# A nanobody against a Pseudonocardiaceae SH3 domain-containing protein

The target is an SH3 domain-containing protein from Pseudonocardiaceae.

Target sequence: MESSRIFAALGTVAAVLTWVNPPVAVAEPAGKEVPAAAACRQHAHSAKDPFNNGYPSKGSVPVRSAGPYADCRIDGYIDDSTRLHYHCYTTNDHGNTWTWVRVVGENIAGWVWDNNLKGNGSAVRC

Starting nanobody, numbered sequentially rather than by an antibody scheme: DVQLVESGGGLVQPGGSLRLSCAASESSFLSYTVAWYRQGPGEQRELVAVIYFLGSTLYADSVKGRFTISRDNAKNMVYLLMSNLRPEDTAVYYCNRGKGQPWGQGTQVTVSS

The two are predicted to dock like this:
């Protein structure tokens, strides 16, 4: 039943193939001890890095648009065949680096933990 | 776990050239992005050059046209060829898999007039 998929398409356009069921999400870093006020929160980002041949390094990788934290809601999943533009990276309050990615050719973007990205994400700081 | 070891630093005159080397402790190096950073006296570390796992490169504006990053897949090495060196290029140079962590010991480059 498992199949390699990208984000589900919305709407009734029956012709769009979507995720049937996301595979088991890959691990993301457990938060290090932080102040209670340091839950999910957004970081600034911009398209500083021109590298647009990135890919997830795993078969099912969470994408989180609300902030570079495992506490942020998952907006969707991408797989290791999904071509990405790496925009820039940030370091969250736990000391982990996350890259803002955009799926090439689609309006899907968000933070991905760098260990789930080929090349360990963007080398350019946001 | 993978350590990258910098080498090839030294003393060079302005206008000279120097090639830095970045070697992985393990042989599965080929799929990694590698970046060079530098830190001058009293300065923060700054990105110098990147070679992504597919070979695309990125350079800091201060070194474009003078520095070249390259990869030798057969030797599992990444090089930074520095040409037309200037005193402001004096720094400890570090290589790693991007974002500057983990930091190695670095290799000192001194450009002295």
């Amino acid at each position: 039943m498992e199949s390699s998929r990208i984000f589900a398409a919305l709407g009734t356009v029956a012709a769009v193939l979507t995720w049937v069921n996301p595979p088991v999400a890959v691990a993301e870093p457990a938060g290090k001890e932080v102040p209670a006020a340091a839950a999910c929160r957004q970081h600034a980002h911009s398209a500083k890095d021109p590298f647009n041949n990135g890919y997830p390094s795993k078969g099912s990788v969470p994408v989180r648009s609300a902030g570079p934290y495992a506490d942020c809601r998952i907006d969707g999943y991408i797989d290791d065949s999904t071509r990405l533009h790496y925009h820039c990276y940030t370091t969250n309050d736990h000391g982990n680096t996350w890259t803002w990615v955009r799926v090439v050719g689609e309006n899907i973007a968000g933070w991905v933990w760098d260990n789930n990205l080929k090349g360990n994400g963007s080398a350019v700081r946001c | 776990d993978v350590q990258l070891v910098e080498s090839g630093g030294g003393l060079v005159q302005p206008g000279g050239s120097l090639r830095l080397s970045c070697a992985a402790s393990e042989s599965s190096f080929l799929s990694y992005t590698v970046a060079w950073y530098r830190q001058g006296p009293g300065e923060q570390r700054e990105l110098v050059a990147v070679i992504y796992f597919l070979g695309s490169t990125l350079y800091a504006d201060s070194v474009k046209g003078r520095f070249t990053i390259s990869r030798d897949n057969a030797k599992n090495m990444v090089y930074l060829l520095m040409s037309n060196l200037r005193p402001e290029d004096t720094a400890v140079y570090y290589c790693n898999r991007g974002k500057g962590q983990p930091w190695g010991q670095g290799t000192q480059v001194t450009v002295s007039s």

Every structure and binding outcome described here is computed, and none has been measured.

## Design 1: S31L

S31 sits in the nanobody's CDR1 and has no steady contact with the target. With leucine in its place, the design comes out behind in the prediction. L31 finds no partner either, while the binder's K99 loses its close packing against target D114. A hydrophobic side chain with nothing to cover has little to offer, though the contacts do not clearly explain the decline.

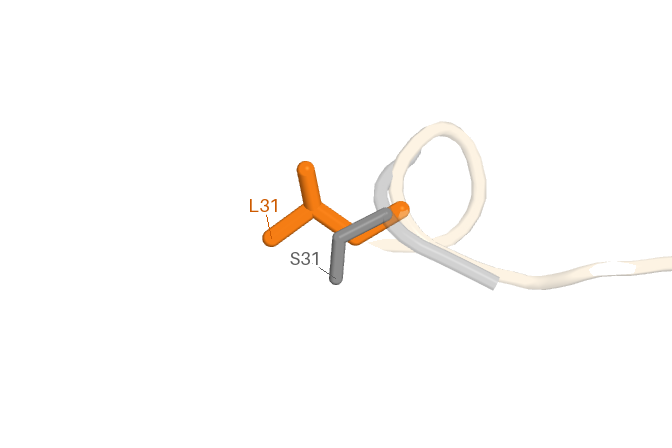
S31L, with no target residue near enough to draw; the close-ups show the old side chain in gray, the new one in orange and target residues in blue. These views use one predicted model apiece and draw its polar contacts as dashes; the discussion ignores those that don't recur across predictions.

## Design 2: T33S

T33, also in CDR1, rests against target G119 and hydrogen-bonds to its backbone. Serine keeps the hydroxyl and drops the methyl group. Predicted binding is sharply reduced, and the nanobody can no longer be placed reliably. A hydroxyl alone is apparently insufficient. Glycine has no side chain to meet the binder halfway, so position 33 probably has to supply the bulk.

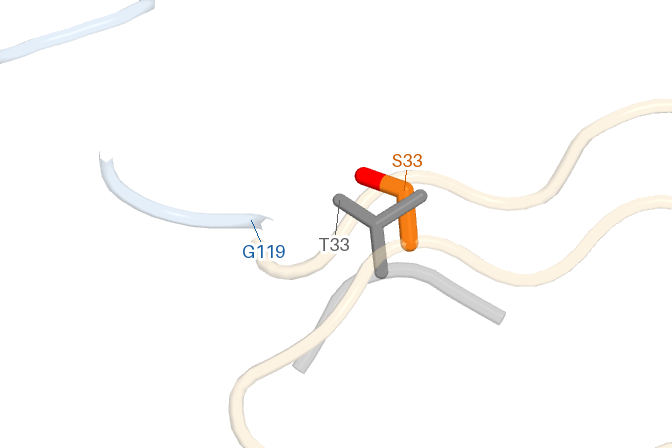
T33S beside target G119.

## Design 3: K99L

K99 in CDR3 forms a salt bridge with target D114, hydrogen-bonds to the backbone of N120 and S122, and lies along Y89 and T97. Changing it to leucine gives a design that ranks far worse, with no trustworthy model of the complex. Leucine can mimic part of lysine's hydrocarbon stem, but it lacks the reach and the charged tip, which this polar site seems to need.

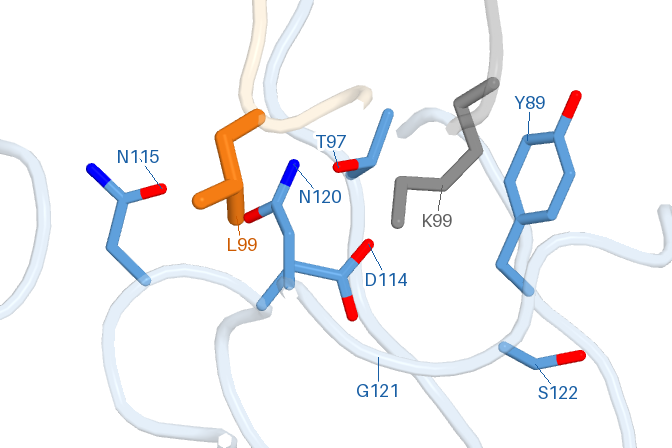
K99L laid onto the parent's pose, among target Y89, T97, D114, N120 and S122.

## Design 4: Y52W

Y52 in CDR2 lies against target D49 and F51, with hydrogen bonds to D49 and the backbone of A123. Tryptophan here is far inferior by the score, and the binding pose becomes uncertain. Although indole is aromatic and can donate a hydrogen bond, it is wider and its donor points elsewhere, so it probably cannot reproduce the tyrosine's link to D49.

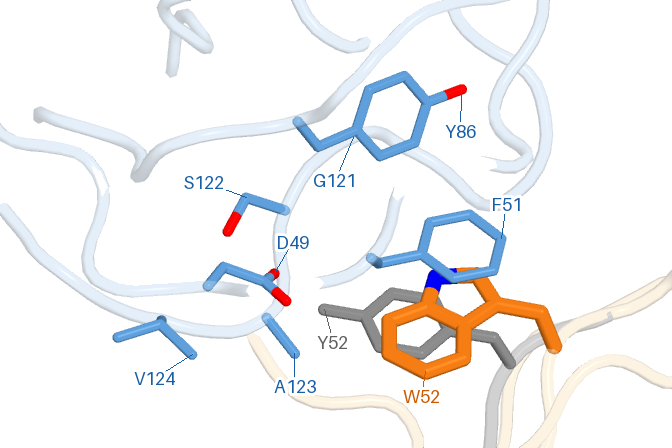
Y52W with target D49, F51 and A123 among its neighbors.

## Design 5: Y52F

Phenylalanine keeps the ring that Y52 sets against target D49 and F51, removing only its hydrogen-bonding hydroxyl. The mutation is computed to be strongly unfavorable, and no dependable pose emerges. Since the two side chains differ by a single oxygen, the hydroxyl is very likely central to holding this interface together.

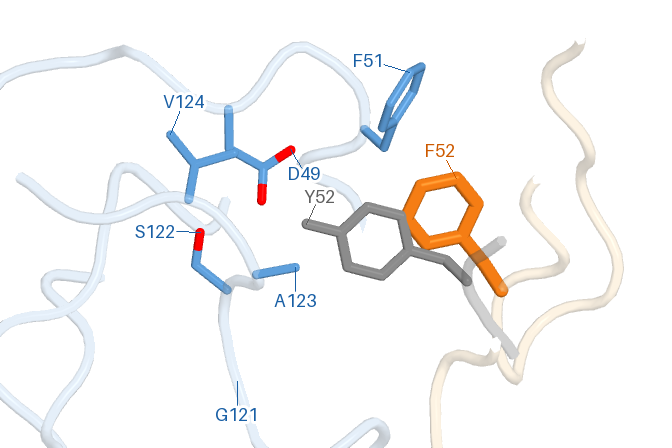
Y52F near target D49, F51 and A123.

## Design 6: Y52T

Threonine offers a hydroxyl at position 52 without the ring that contacts target D49 and F51. This design falls far behind in the prediction, again without a settled pose. Its hydroxyl sits close to the binder's backbone and presumably cannot reach D49. The position appears to need both the ring and a hydroxyl at its far end.

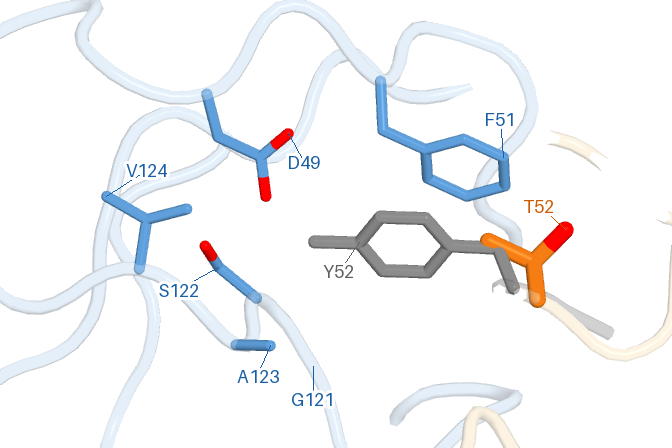
Y52T laid onto the parent's pose, near target D49, F51 and A123.

## Design 7: R97W

The binder's R97, at the start of CDR3, makes no steady target contact. Replacing it with tryptophan ranks worse. W97 does reach target N120, but the binder's T33 and Y52 lose their hydrogen bonds to the backbone of G119 and A123, respectively, and its S56 leaves target F51. The bulky ring may gain its contact by nudging the nanobody out of position.

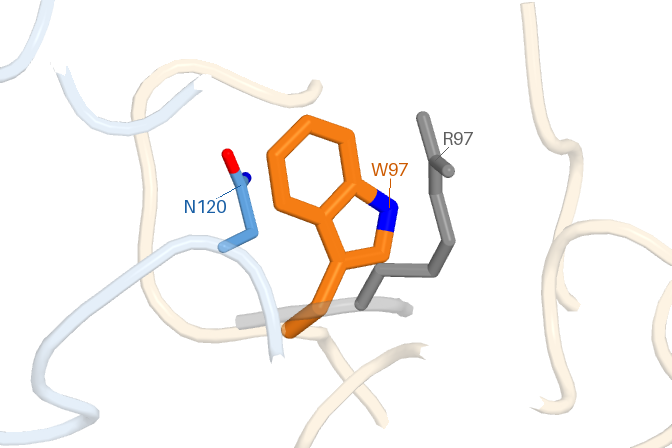
R97W next to target N120.

## Design 8: L58M

L58, on the flank of CDR2, sits against the ring of target P50. With methionine there, predicted binding is reduced. M58 keeps P50 and extends to V124, yet the same backbone hydrogen bonds from T33 and Y52 disappear, as does the S56 contact. A longer, more flexible chain may seat the binder less well than compact leucine, even while touching more of the target.

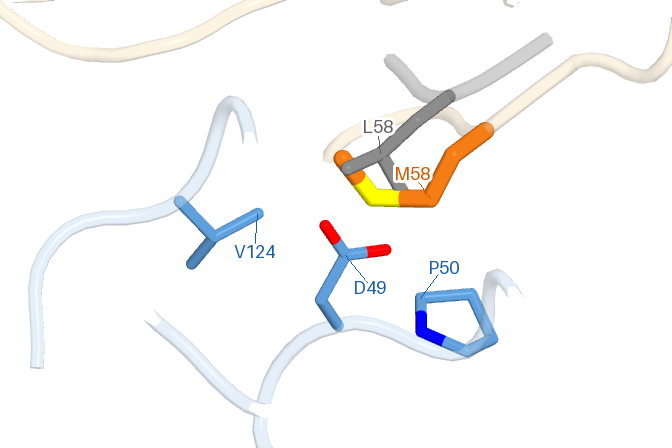
L58M with target D49, P50 and V124.

## Design 9: K99Y

Tyrosine now replaces K99, the binder's partner for target D114 and the backbone of N120 and S122. The result is far inferior by the score, and the complex cannot be modelled with confidence. Pairing with target Y89 might look attractive, but a rigid, neutral ring cannot form the salt bridge. As with leucine, losing the charged amine is the likely cause.

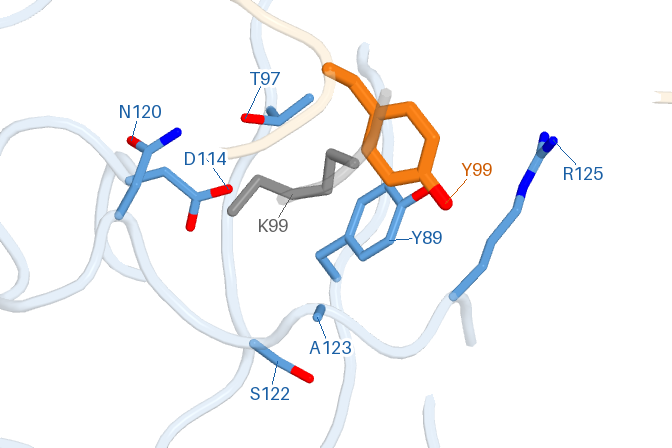
K99Y laid onto the parent's pose, among target Y89, T97, D114, N120 and S122.

## Design 10: F53D

F53 in CDR2 contacts target F51, K118 and G119. Aspartate at this position comes out behind in the prediction, and the pose is left in doubt. Any attraction to K118 seems not to repay the loss of a broad nonpolar face, and a carboxylate would be costly to bury beside F51.

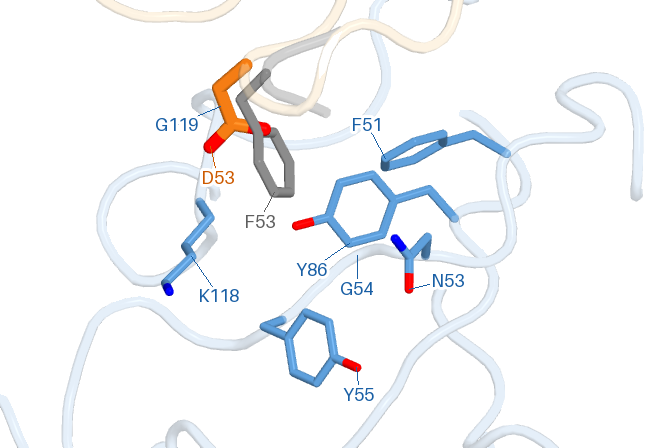
F53D near target F51, K118 and G119.

## Design 11: T33H

Histidine replaces T33, which lies against target G119 and hydrogen-bonds to its backbone. Predicted binding is improved, and this design becomes the parent. H33 keeps the contact with G119, adds F51 and A123, and hydrogen-bonds to the backbone of G121 instead. The binder's Y32 also meets target N120, although Y52 gives up its bond to A123 and S56 slips from F51. Read alongside the serine variant, this suggests a space that rewards a larger side chain still able to bond to backbone.

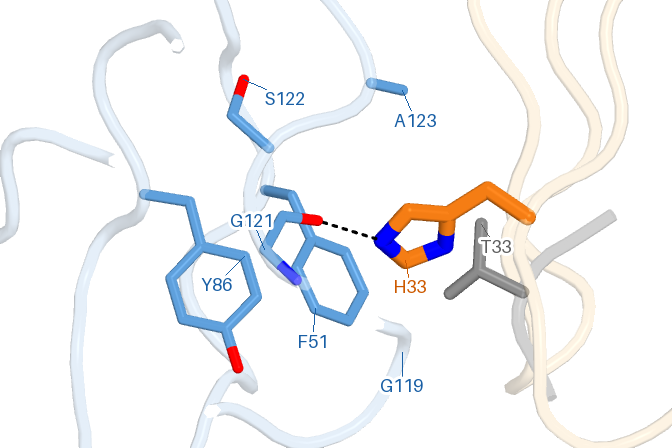
T33H among target F51, G119, G121 and A123.

## Design 12: G98V

G98 in CDR3 has no steady contact in the T33H parent. Valine there ranks better, so G98V is carried forward with T33H. V98 settles against target A123, a natural match of small hydrophobic groups. Its neighbor K99 loses close packing with target D114 but retains the salt bridge. Valine probably fills a gap, and it may also stiffen the loop that presents the lysine.

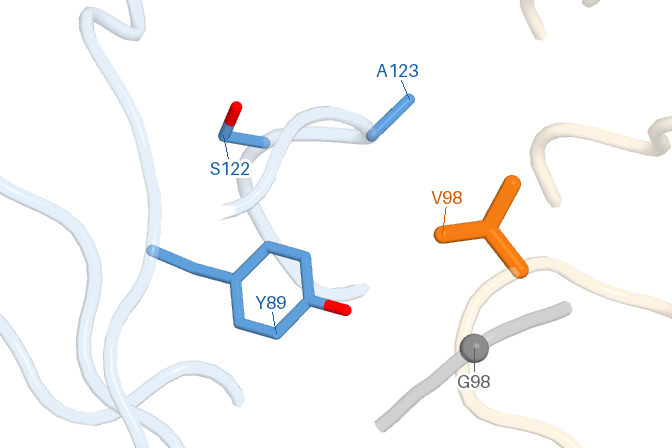
G98V with target Y89, S122 and A123.

## Design 13: Y52F

In the present parent, Y52 still touches target D49 and F51 but hydrogen-bonds only to D49. Removing its hydroxyl in this setting reduces predicted binding greatly. This time a pose is available, in which F52 contacts F51 and A123 and has lost D49 altogether. Because the parent already lacks the bond to A123, the comparison points to D49 as the hydroxyl's important partner.

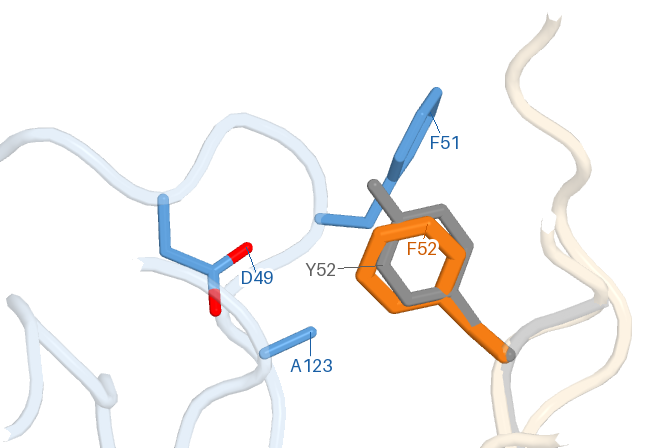
Y52F with the parent laid onto the new pose, near target D49, F51 and A123.

## Design 14: L58K

Lysine replaces L58, the binder's contact with target P50, and the change is computed to be unfavorable. K58 leaves P50 and only grazes F51. The interface rearranges, with the binder's H33 and F53 losing F51 and its V50 losing A123. In exchange, S31 makes a backbone-to-backbone hydrogen bond with target G119, Y52 meets A123 and S56 meets F51. As with methionine, a long, flexible side chain seems a poor substitute for leucine against proline.

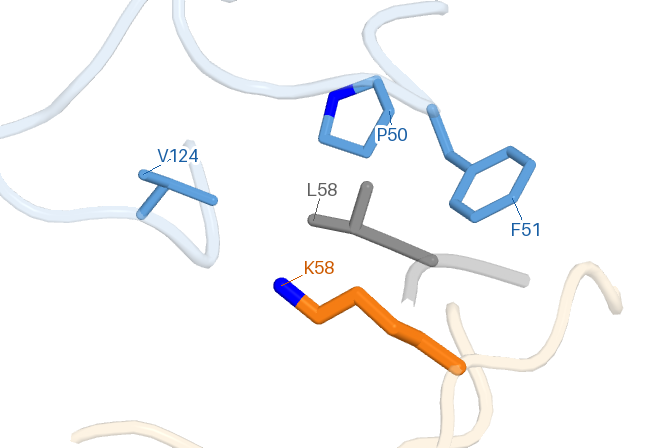
L58K near target P50, F51 and V124.

## Design 15: L54N

L54 in CDR2 now only brushes target F51 and N53. Asparagine comes out ahead in the prediction and joins T33H and G98V in the parent. N54 makes firmer contact with F51, with no new hydrogen bond to the target. A smaller polar residue may suit this edge better than a poorly buried leucine, though the contacts explain the gain only in part.

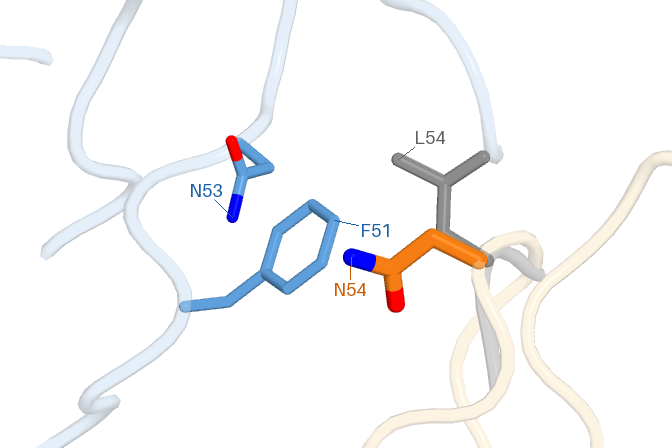
L54N beside target F51 and N53.

## Design 16: Y52F

With N54 in place, Y52 still lies against target D49 and F51 and hydrogen-bonds to D49. Phenylalanine once more ranks far worse than the parent. F52 keeps the ring contacts with both residues, so the missing hydrogen bond is the only evident difference. This is the clearest indication that the bond itself matters.

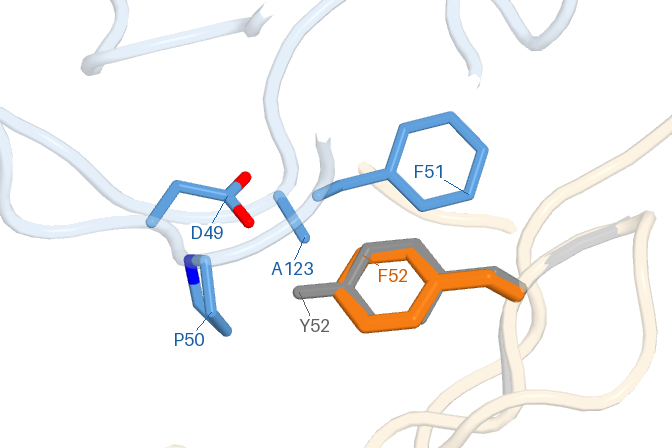
Y52F with target D49, P50, F51 and A123.

## Design 17: S56D

S56 in CDR2 makes only glancing contact with target F51. With aspartate, predicted binding is essentially unchanged, and the parent is kept. D56 sits against F51 and hydrogen-bonds to target N53, while the binder's Y52 gains contact with A123. The cost of stripping water from a carboxylate may cancel these additions.

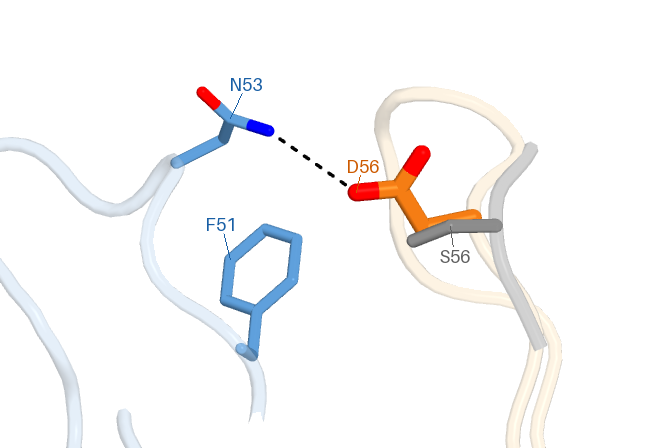
S56D beside target F51 and N53.

## The resulting nanobody

The best design overall is design 15, carrying T33H, G98V and L54N. It ranks far better than the starting nanobody, and its interface is predicted with confidence.

Final sequence: DVQLVESGGGLVQPGGSLRLSCAASESSFLSYHVAWYRQGPGEQRELVAVIYFNGSTLYADSVKGRFTISRDNAKNMVYLLMSNLRPEDTAVYYCNRVKGQPWGQGTQVTVSS

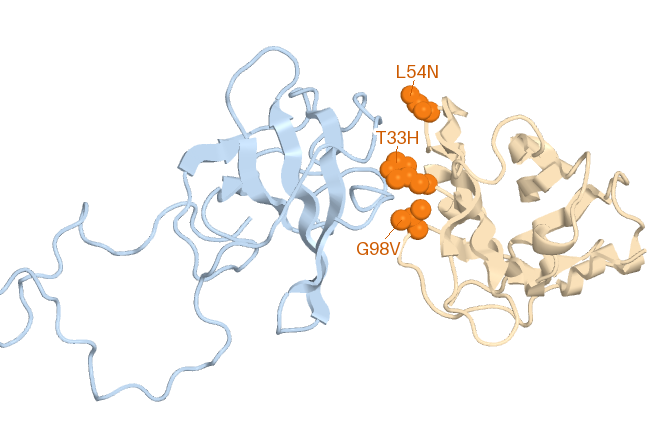
The final complex, with the target in pale blue, the binder in pale orange and the side chains that differ from the start as orange spheres.

## What this target wants from a binder

The predictions favor two polar anchors on a site made mostly of loops. One is a tyrosine at binder position 52, its ring against target F51 and its hydroxyl bonded to D49. The other is a lysine at 99, running past the strand residues Y89 and T97 to pair with D114 and the backbone of N120 and S122. Every replacement tried at either position carries a large predicted penalty, even conservative Y52F.

Around these anchors, the models prefer histidine at 33 to cover target F51 and G119 and bond to the G121 backbone. They favor nonpolar contacts from the binder's F53 to target F51, K118 and G119, from L58 to P50, and from V98 to A123, which V50 also touches. At 54, asparagine is preferred to leucine.

The predictions argue against shrinking position 33, putting an acid at 53, lengthening 58, or adding hydrophobic bulk at 31 or 97. Extra contacts alone are no guarantee, since W97, M58 and D56 all add some without improving predicted binding.